The target is a MarR family winged helix-turn-helix transcriptional regulator from Microbacteriaceae.

Target sequence: MVDNVTPLDERLGYLLKTAYARLALRVDAALATLALTARQLALLSVIASDEALSQIEVSARLGVDRTSIVAMLDELERIGLVERRRDERDRRRNTLALTASGRVRVTAAEKARADVEADFLARLDEDSTRRLVAALQALAASSDRRDHARA

Starting minibinder: EEEEEIEEEILEAIKEEAKELIEIIEKIDVEDEEEIEKLIINLENFAFALEKAGLNPEGAKEYIKVLKSGDPKKYKEYGKKFKKFLEKILQ

Predicted complex (target, then binder):
């Protein structure tokens, strides 16, 4: 008899893993209808939010190796969402930008992600949702990281 | 309200795409398969943007079908018609 063992559905780690897996599955499905993966959206989002990043800077920002970044950028450029631009001040430096099509795709993808998240949370009332999000933000924040980041 | 701001951003991108498409259509070598493939990609992205803005994508989709048919005479004829549509978007 093992009645001292915490059931899986009462363990915090299992609950977080399971909830995330269900959310991620639905987000990935929604992004697939827009011909994007979650990694591609992350890459496009970094390019959209930070002007004139190079491939090296994007690789560092995402923490993804350069070979993988190059492959993803080649595909996104082939399908017309990203372009490489020559830096006006340094003709040997190429920076990344979204095309107009890339901006449309990111806008649509971010809306799709947000809609999936809202539907995923719809089983909770508004107060429970706010408390859940606030708790997750607190758990995800690093007090050590926050202290060092201000230096 | 967020959907209105999203629609405005997409509409602005549609105008930029329309300008690019006009240049591509004017300069295209209809015998160059690589240029035709690039035009198709641009039209697919344009149709996507039109759909997201609640606009009718069928003109772009039909032009894609014409380009995949392999008949260069139809490429130019349909390109002129589609260019007029693009010019109206830019007004």
């Amino acid at each position: 008899m093992v009645d001292n063992v915490t059931p899986l559905d009462e363990r915090l780690g299992y609950l977080l893993k399971t909830a995330y897996a269900r959310l991620a599955l639905r987000v990935d499905a929604a992004l697939a209808t827009l011909a994007l993966t979650a990694r591609q959206l992350a890459l496009l989002s970094v390019i959209a939010s930070d002007e004139a990043l190079s491939q090296i800077e994007v690789s560092a920002r995402l923490g993804v190796d350069r070979t993988s970044i190059v492959a993803m950028l080649d595909e996104l450029e082939r399908i017309g969402l990203v372009e490489r631009r020559r830096d006006e001040r340094d003709r040997r430096r190429n920076t990344l930008a979204l095309t107009a099509s890339g901006r449309v795709r990111v806008t649509a993808a971010e809306k799709a992600r947000a809609d999936v998240e809202a539907d995923f949370l719809a089983r909770l009332d508004e107060d429970s949702t706010r408390r859940l999000v606030a708790a997750l933000q607190a758990l995800a924040a690093s007090s050590d990281r926050r202290d060092h980041a201000r230096a | 309200e967020e959907e209105e701001e999203i629609e405005e951003e997409i509409l602005e991108a549609i105008k930029e795409e329309a300008k690019e498409l006009i240049e591509i259509i004017e300069k295209i070598d209809v015998e160059d398969e690589e240029e035709i493939e690039k035009l198709i990609i641009n039209l697919e992205n344009f149709a996507f943007a039109l759909e997201k803005a609640g606009l009718n994508p069928e003109g772009a989709k039909e032009y894609i079908k014409v380009l995949k048919s392999g008949d260069p005479k139809k490429y130019k004829e349909y390109g002129k018609k589609f260019k007029k549509f693009l010019e109206k978007i830019l007004q």

All interfaces here are computer models, and their binding effects are predicted rather than measured.

## Design 1: Positions 13, 41 and 52

A13I/I41L/K52R is predicted to hurt binding badly relative to the starting design. The binder's Leu41 and Arg52 keep their predecessors' contacts with target Ile79 and Ala108. In binder helix 1, Ala13 meets only target Ala100, whereas Ile13 also reaches Arg103 and Val104. However, binder Glu16 and Glu17 stop resting against target Ala100 and Ser101, perhaps because the branched isoleucine displaces them. The starting design remains the current lead.

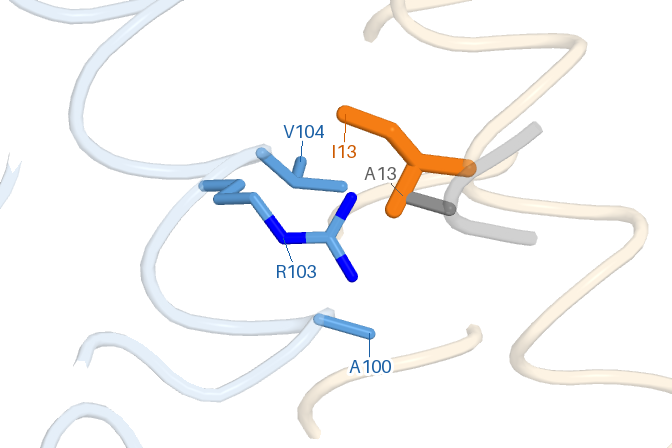
A13I beside target Ala100, Arg103 and Val104, with the old side chain gray, the new one orange and target residues blue. Each close-up shows one of several predicted models, with close polar atoms joined by dashes; only those that persist from model to model count as bonds in the text.

## Design 2: Positions 17 and 48

The modelled grip of E17A/F48N loosens sharply, and no reliable bound arrangement emerges. Alanine cannot reproduce the hydrogen bonds from binder Glu17 to target Ser101. Asparagine replaces the helix 2 ring that lies against target Leu34, Val104, Arg105 and Ala108, a largely nonpolar patch. Either loss could be responsible.

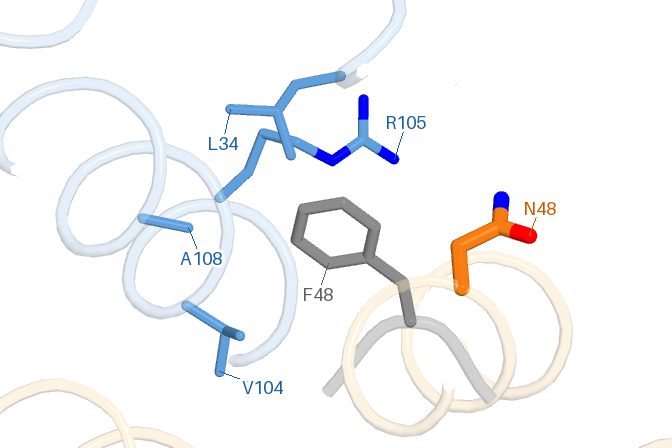
F48N with target Leu34, Val104, Arg105 and Ala108.

## Design 3: Positions 6 and 13

Against the current lead, I6R/A13I is predicted to bind far worse. Binder Ile6 touches target Thr107 and Lys111, but Arg6 keeps only Thr107, possibly because like charges repel. Ile13 again extends to target Arg103 and Val104, and binder Glu17 again loses its packing against target Ser101. This repetition casts suspicion on Ile13 without isolating it.

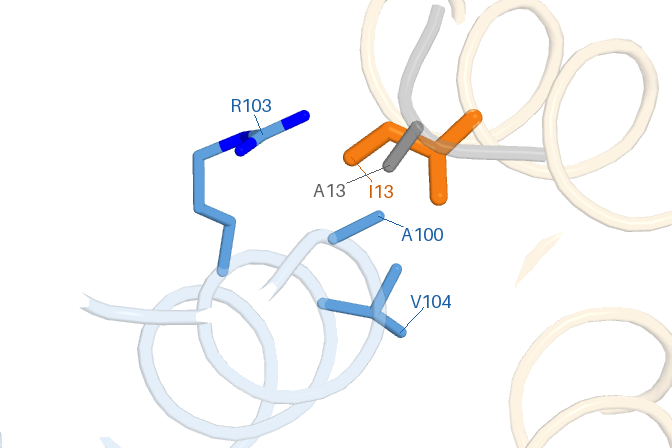
A13I with target Ala100, Arg103 and Val104.

## Design 4: Positions 3, 45 and 48

For E3W/N45H/F48W, computed affinity declines steeply, and the binder cannot be placed with confidence. Tryptophan cannot form binder Glu3's salt bridge to target Lys111. Binder Asn45 hydrogen-bonds to target Arg105 and the Ile79 backbone, a geometry that histidine may not match, while Trp48 may be too large for the phenylalanine's site.

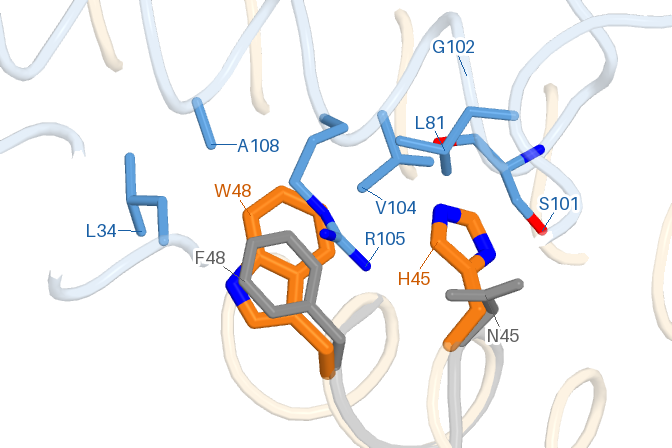
N45H/F48W laid onto the earlier pose, near target Leu34, Ser101, Val104 and Arg105.

## Design 5: Positions 45 and 48

Predicted affinity following N45A/F48I turns out lower. Binder Ala45 touches target Arg105 but forms neither of asparagine's hydrogen bonds. Ile48 keeps target Ala108 and gains Lys111, leaving Leu34, Val104 and Arg105. The binder shifts: Ile41 reaches target Leu34 and Ala35, while binder Ile6 loses its contacts and Ile10 leaves target Val104. The original pair probably helps hold both helices in register.

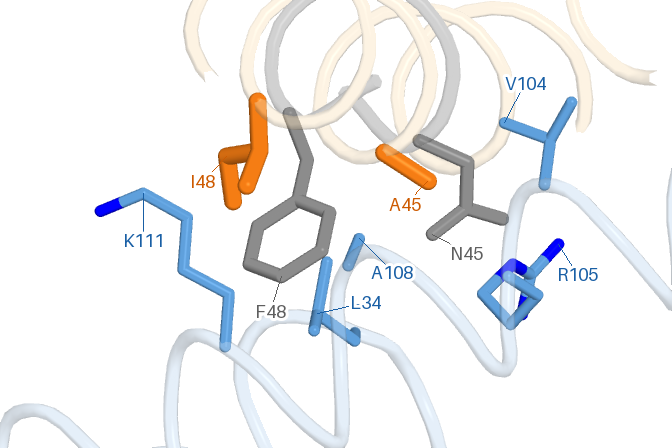
N45A/F48I near target Val104, Arg105, Ala108 and Lys111, with the old binder laid onto the new pose.

## Design 6: Positions 13 and 41

A13V/I41N is expected to weaken binding greatly, and it yields no dependable pose. Valine puts a branched side chain opposite target Ala100, while asparagine replaces the binder's hydrophobic contact with target Ile79 by a polar amide. Either could disturb the fit.

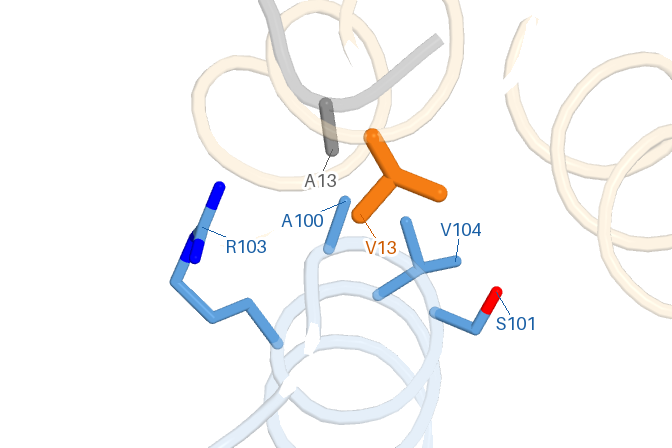
A13V laid onto the earlier pose, near target Ala100, Ser101, Arg103 and Val104.

## Design 7: Positions 13 and 17

A13E/E17M appears to help predicted binding and becomes the current lead. Binder Glu13 keeps target Ala100, adds Val104, and both lies along Arg103 and forms a salt bridge with it. Binder Met17 gives up the hydrogen bonds to target Ser101 and rests against Ala100 and Ser101. Position 13 can therefore hold more than alanine. The charge pair is a plausible source of the gain, although methionine's packing may share the credit.

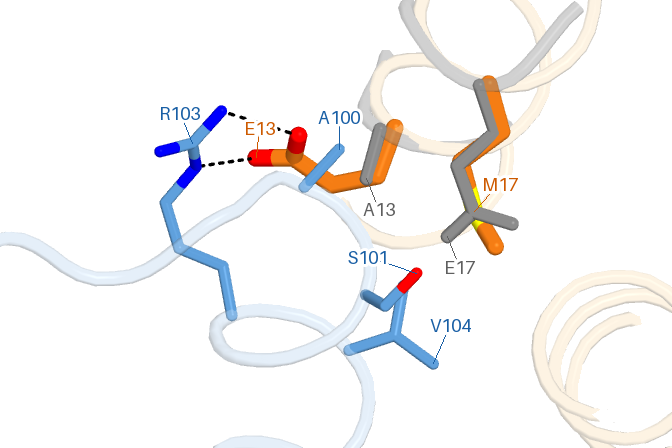
A13E/E17M with target Ala100, Ser101, Arg103 and Val104.

## Design 8: Positions 2, 3 and 52

With E2S/E3D/K52Q, the modelled grip tightens, and all three mutations join the current lead. Binder position 2 makes no lasting contact before or after. Asp3 preserves the salt bridge to target Lys111, and binder Gln52 meets target Ala108 as lysine does. These unchanged contacts do not explain the gain.

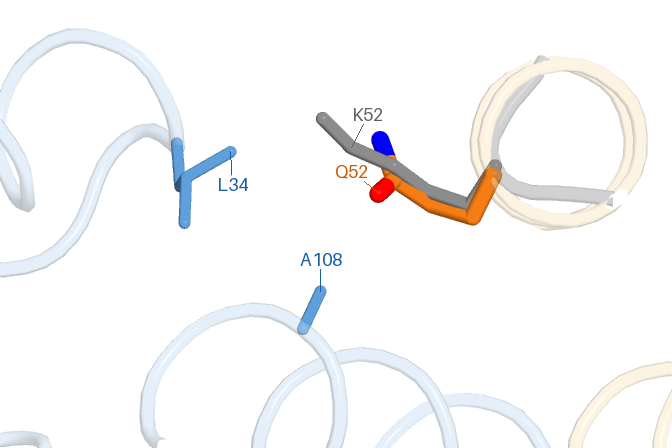
K52Q with target Leu34 and Ala108.

## Design 9: Positions 27, 44 and 46

K27N/E44Q/F46I is computed to be about equivalent to the current lead and is not carried forward. It removes two charges and an aromatic ring from binder helices 1 and 2, but none of these positions steadily engages the target.

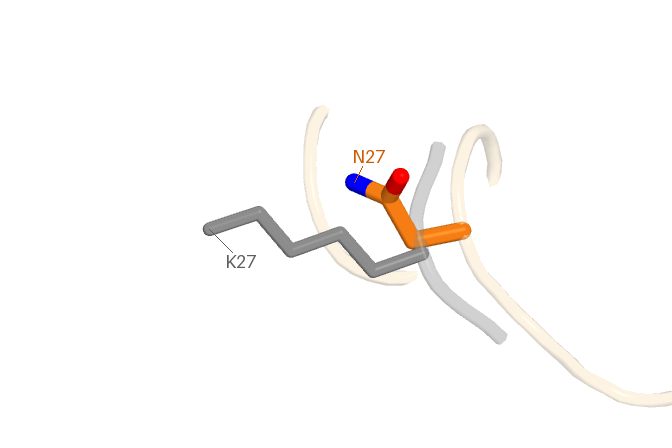
K27N, with no target residue close enough to draw.

## Design 10: Positions 73, 84 and 86

For K73E/K84E/L86G, predicted affinity holds roughly steady. The two charge reversals and the glycine lie in binder helix 4, outside the contact surface, which probably explains the indifference. The current lead stands.

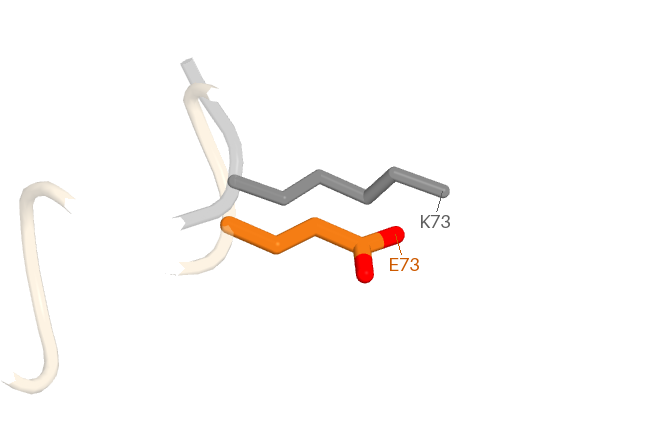
K73E, with no target residue within drawing range.

## Design 11: Positions 9 and 52

Computed affinity after E9Q/Q52D is lower. Binder position 9 only grazes target Thr107 with either residue. Gln52 sits against target Ala108, whereas the shorter, charged Asp52 merely brushes target Val104 and Ala108, nonpolar groups that may suit a carboxylate poorly. Target Lys111 also loses its salt bridge with binder Asp3 and its contact with binder Ile6.

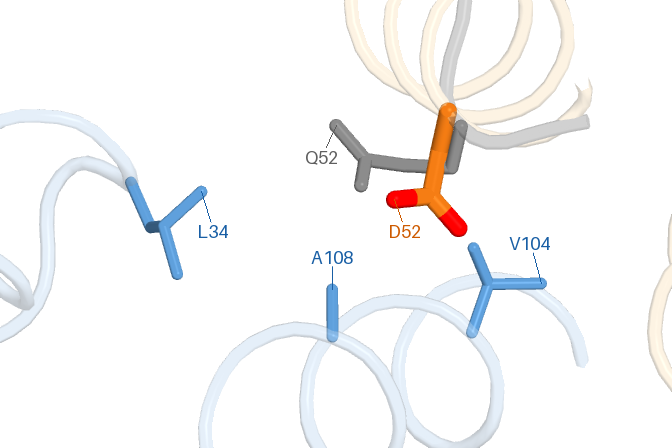
Q52D with target Leu34, Val104 and Ala108.

## Design 12: Positions 10 and 45

The prediction is that I10T/N45D weakens binding severely, leaving the pose uncertain. Threonine offers less hydrophobic surface than binder Ile10 presents to target Val104 and Thr107. Aspartate might attract target Arg105, but it lacks the amide hydrogen that binder Asn45 can donate to the target's Ile79 backbone.

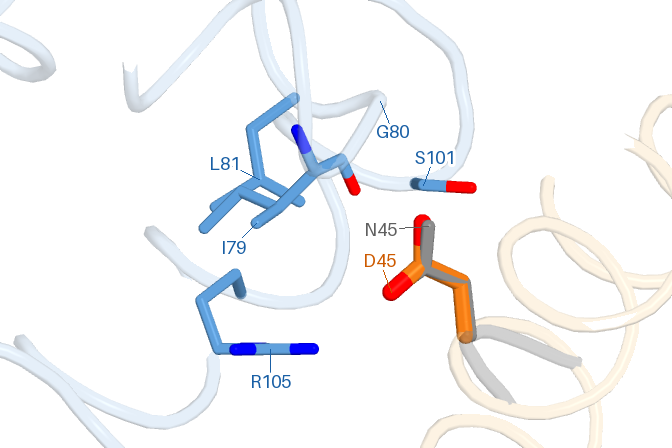
N45D laid onto the earlier pose, near target Ile79, Ser101 and Arg105.

## Design 13: Positions 9 and 86

E9K/L86G looks about neutral for predicted binding and is not kept. Binder Lys9 loses glutamate's marginal contact with target Thr107, and position 86 stays uninvolved. This edge of the interface seems to tolerate either charge.

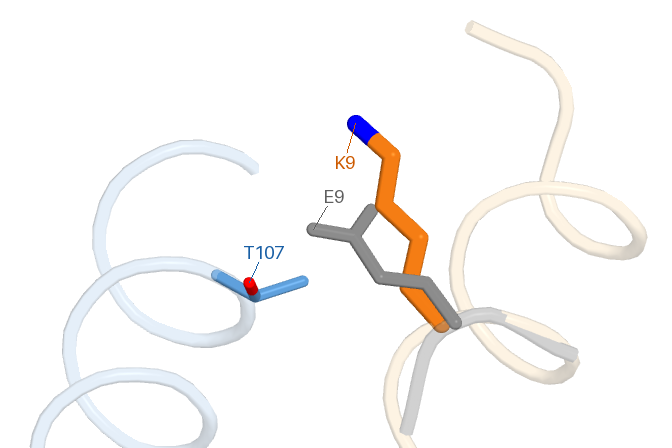
E9K with target Thr107.

## Design 14: Positions 3, 13 and 48

The computed grip of D3Q/E13Y/F48Q loosens greatly. Both salt bridges disappear: binder Gln3 only skims target Lys111, and binder Tyr13 contacts target Arg103 and Val104 without supplying a charge. Binder Gln48 gains a hydrogen bond to target Arg105 but abandons Leu34, Val104 and Ala108. The new bond apparently cannot repay the combined losses.

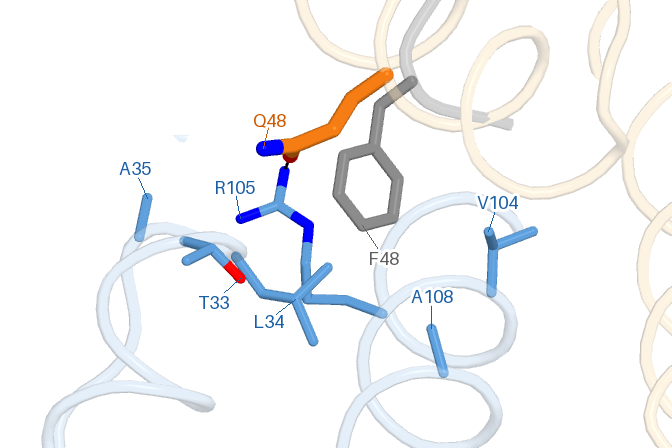
F48Q with target Leu34, Val104, Arg105 and Ala108.

## Design 15: Positions 45, 48 and 52

Compared with the current lead, N45Q/F48M/Q52N is predicted to bind far worse, with no trustworthy pose. Along binder helix 2, the longer Gln45 may misplace its amide between target Ile79 and Arg105. Binder Met48 lacks the flat aromatic face, and Asn52 may fall short of target Ala108.

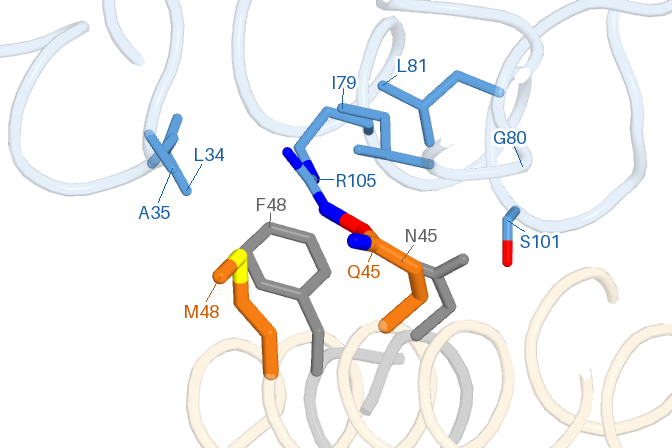
N45Q/F48M with target Leu34, Ile79, Ser101 and Arg105.

## Design 16: Positions 26, 32 and 44

For E26D/D32N/E44Q, modelled affinity stays about level, and the current lead is retained. These conservative mutations, in binder helix 1, a loop and helix 2, neither make nor remove a persistent target contact.

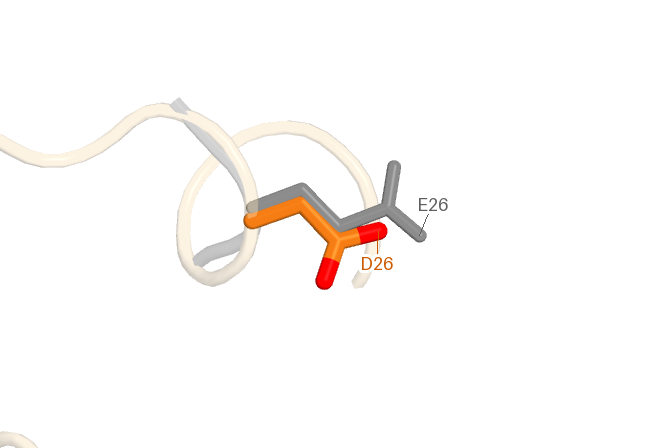
E26D, with no target residue near enough to show.

## Design 17: Positions 13 and 49

Predicted affinity following E13D/A49E turns out much lower. Binder Asp13 keeps the salt bridge to target Arg103 but no longer lies along it. Binder Glu49 retains alanine's contact with target Val104 and adds a salt bridge to Arg105. Despite some new contacts elsewhere, binder Ile10 and Phe48 both leave target Val104, and binder Ile41 leaves target Ile79. A larger, charged residue at position 49 may disrupt packing worth more than its ion pair.

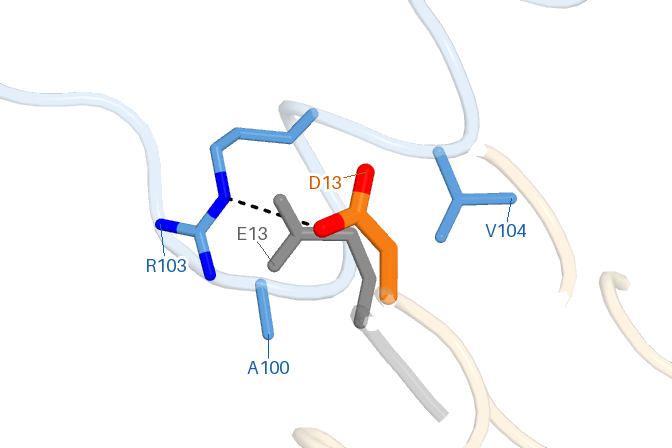
E13D with target Ala100, Arg103 and Val104.

## What the target asks of a binder

Design 8 has the best predicted binding and a confidently modelled interface. It differs from the start by E2S/E3D/A13E/E17M/K52Q.

Final sequence: ESDEEIEEEILEEIKEMAKELIEIIEKIDVEDEEEIEKLIINLENFAFALEQAGLNPEGAKEYIKVLKSGDPKKYKEYGKKFKKFLEKILQ

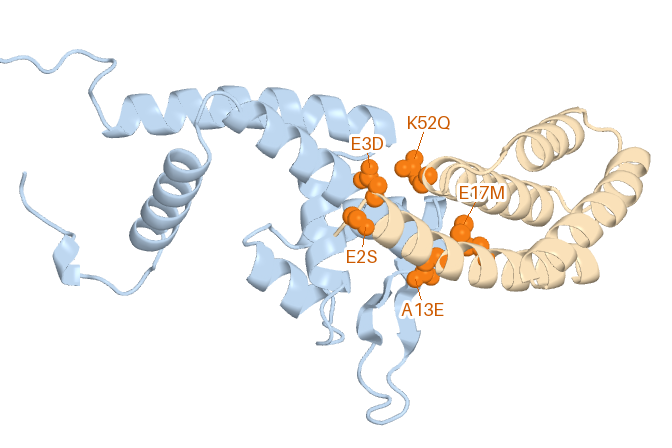
The final complex, with the target pale blue, the binder pale orange and side chains that differ from the start as orange spheres.

The predictions favor two binder helices laid against the target helix spanning Ala100 to Lys111. At the centre, binder Phe48, Ile10 and the small Ala49 surround target Val104 with nonpolar surface, while binder Ile41 covers target Ile79. Position 45 appears to need asparagine's short amide, linking target Arg105 and the Ile79 backbone.

Around this centre, the favored binder pairs Asp3 and Glu13 with target Lys111 and Arg103. Hydrophobic Ile6 and Met17 rest on target Lys111 and on Ala100 and Ser101, respectively, and the binder's neutral Gln52 reaches target Ala108. The positions tried away from the interface appear permissive.

The predictions argue against replacing binder Asn45 or Phe48, placing isoleucine or valine at 13, making 10 or 41 polar, or introducing an acid at 49 or 52. Because every design combines mutations, these preferences remain inferences. Together they suggest adding charge pairs only where the nonpolar centre stays intact.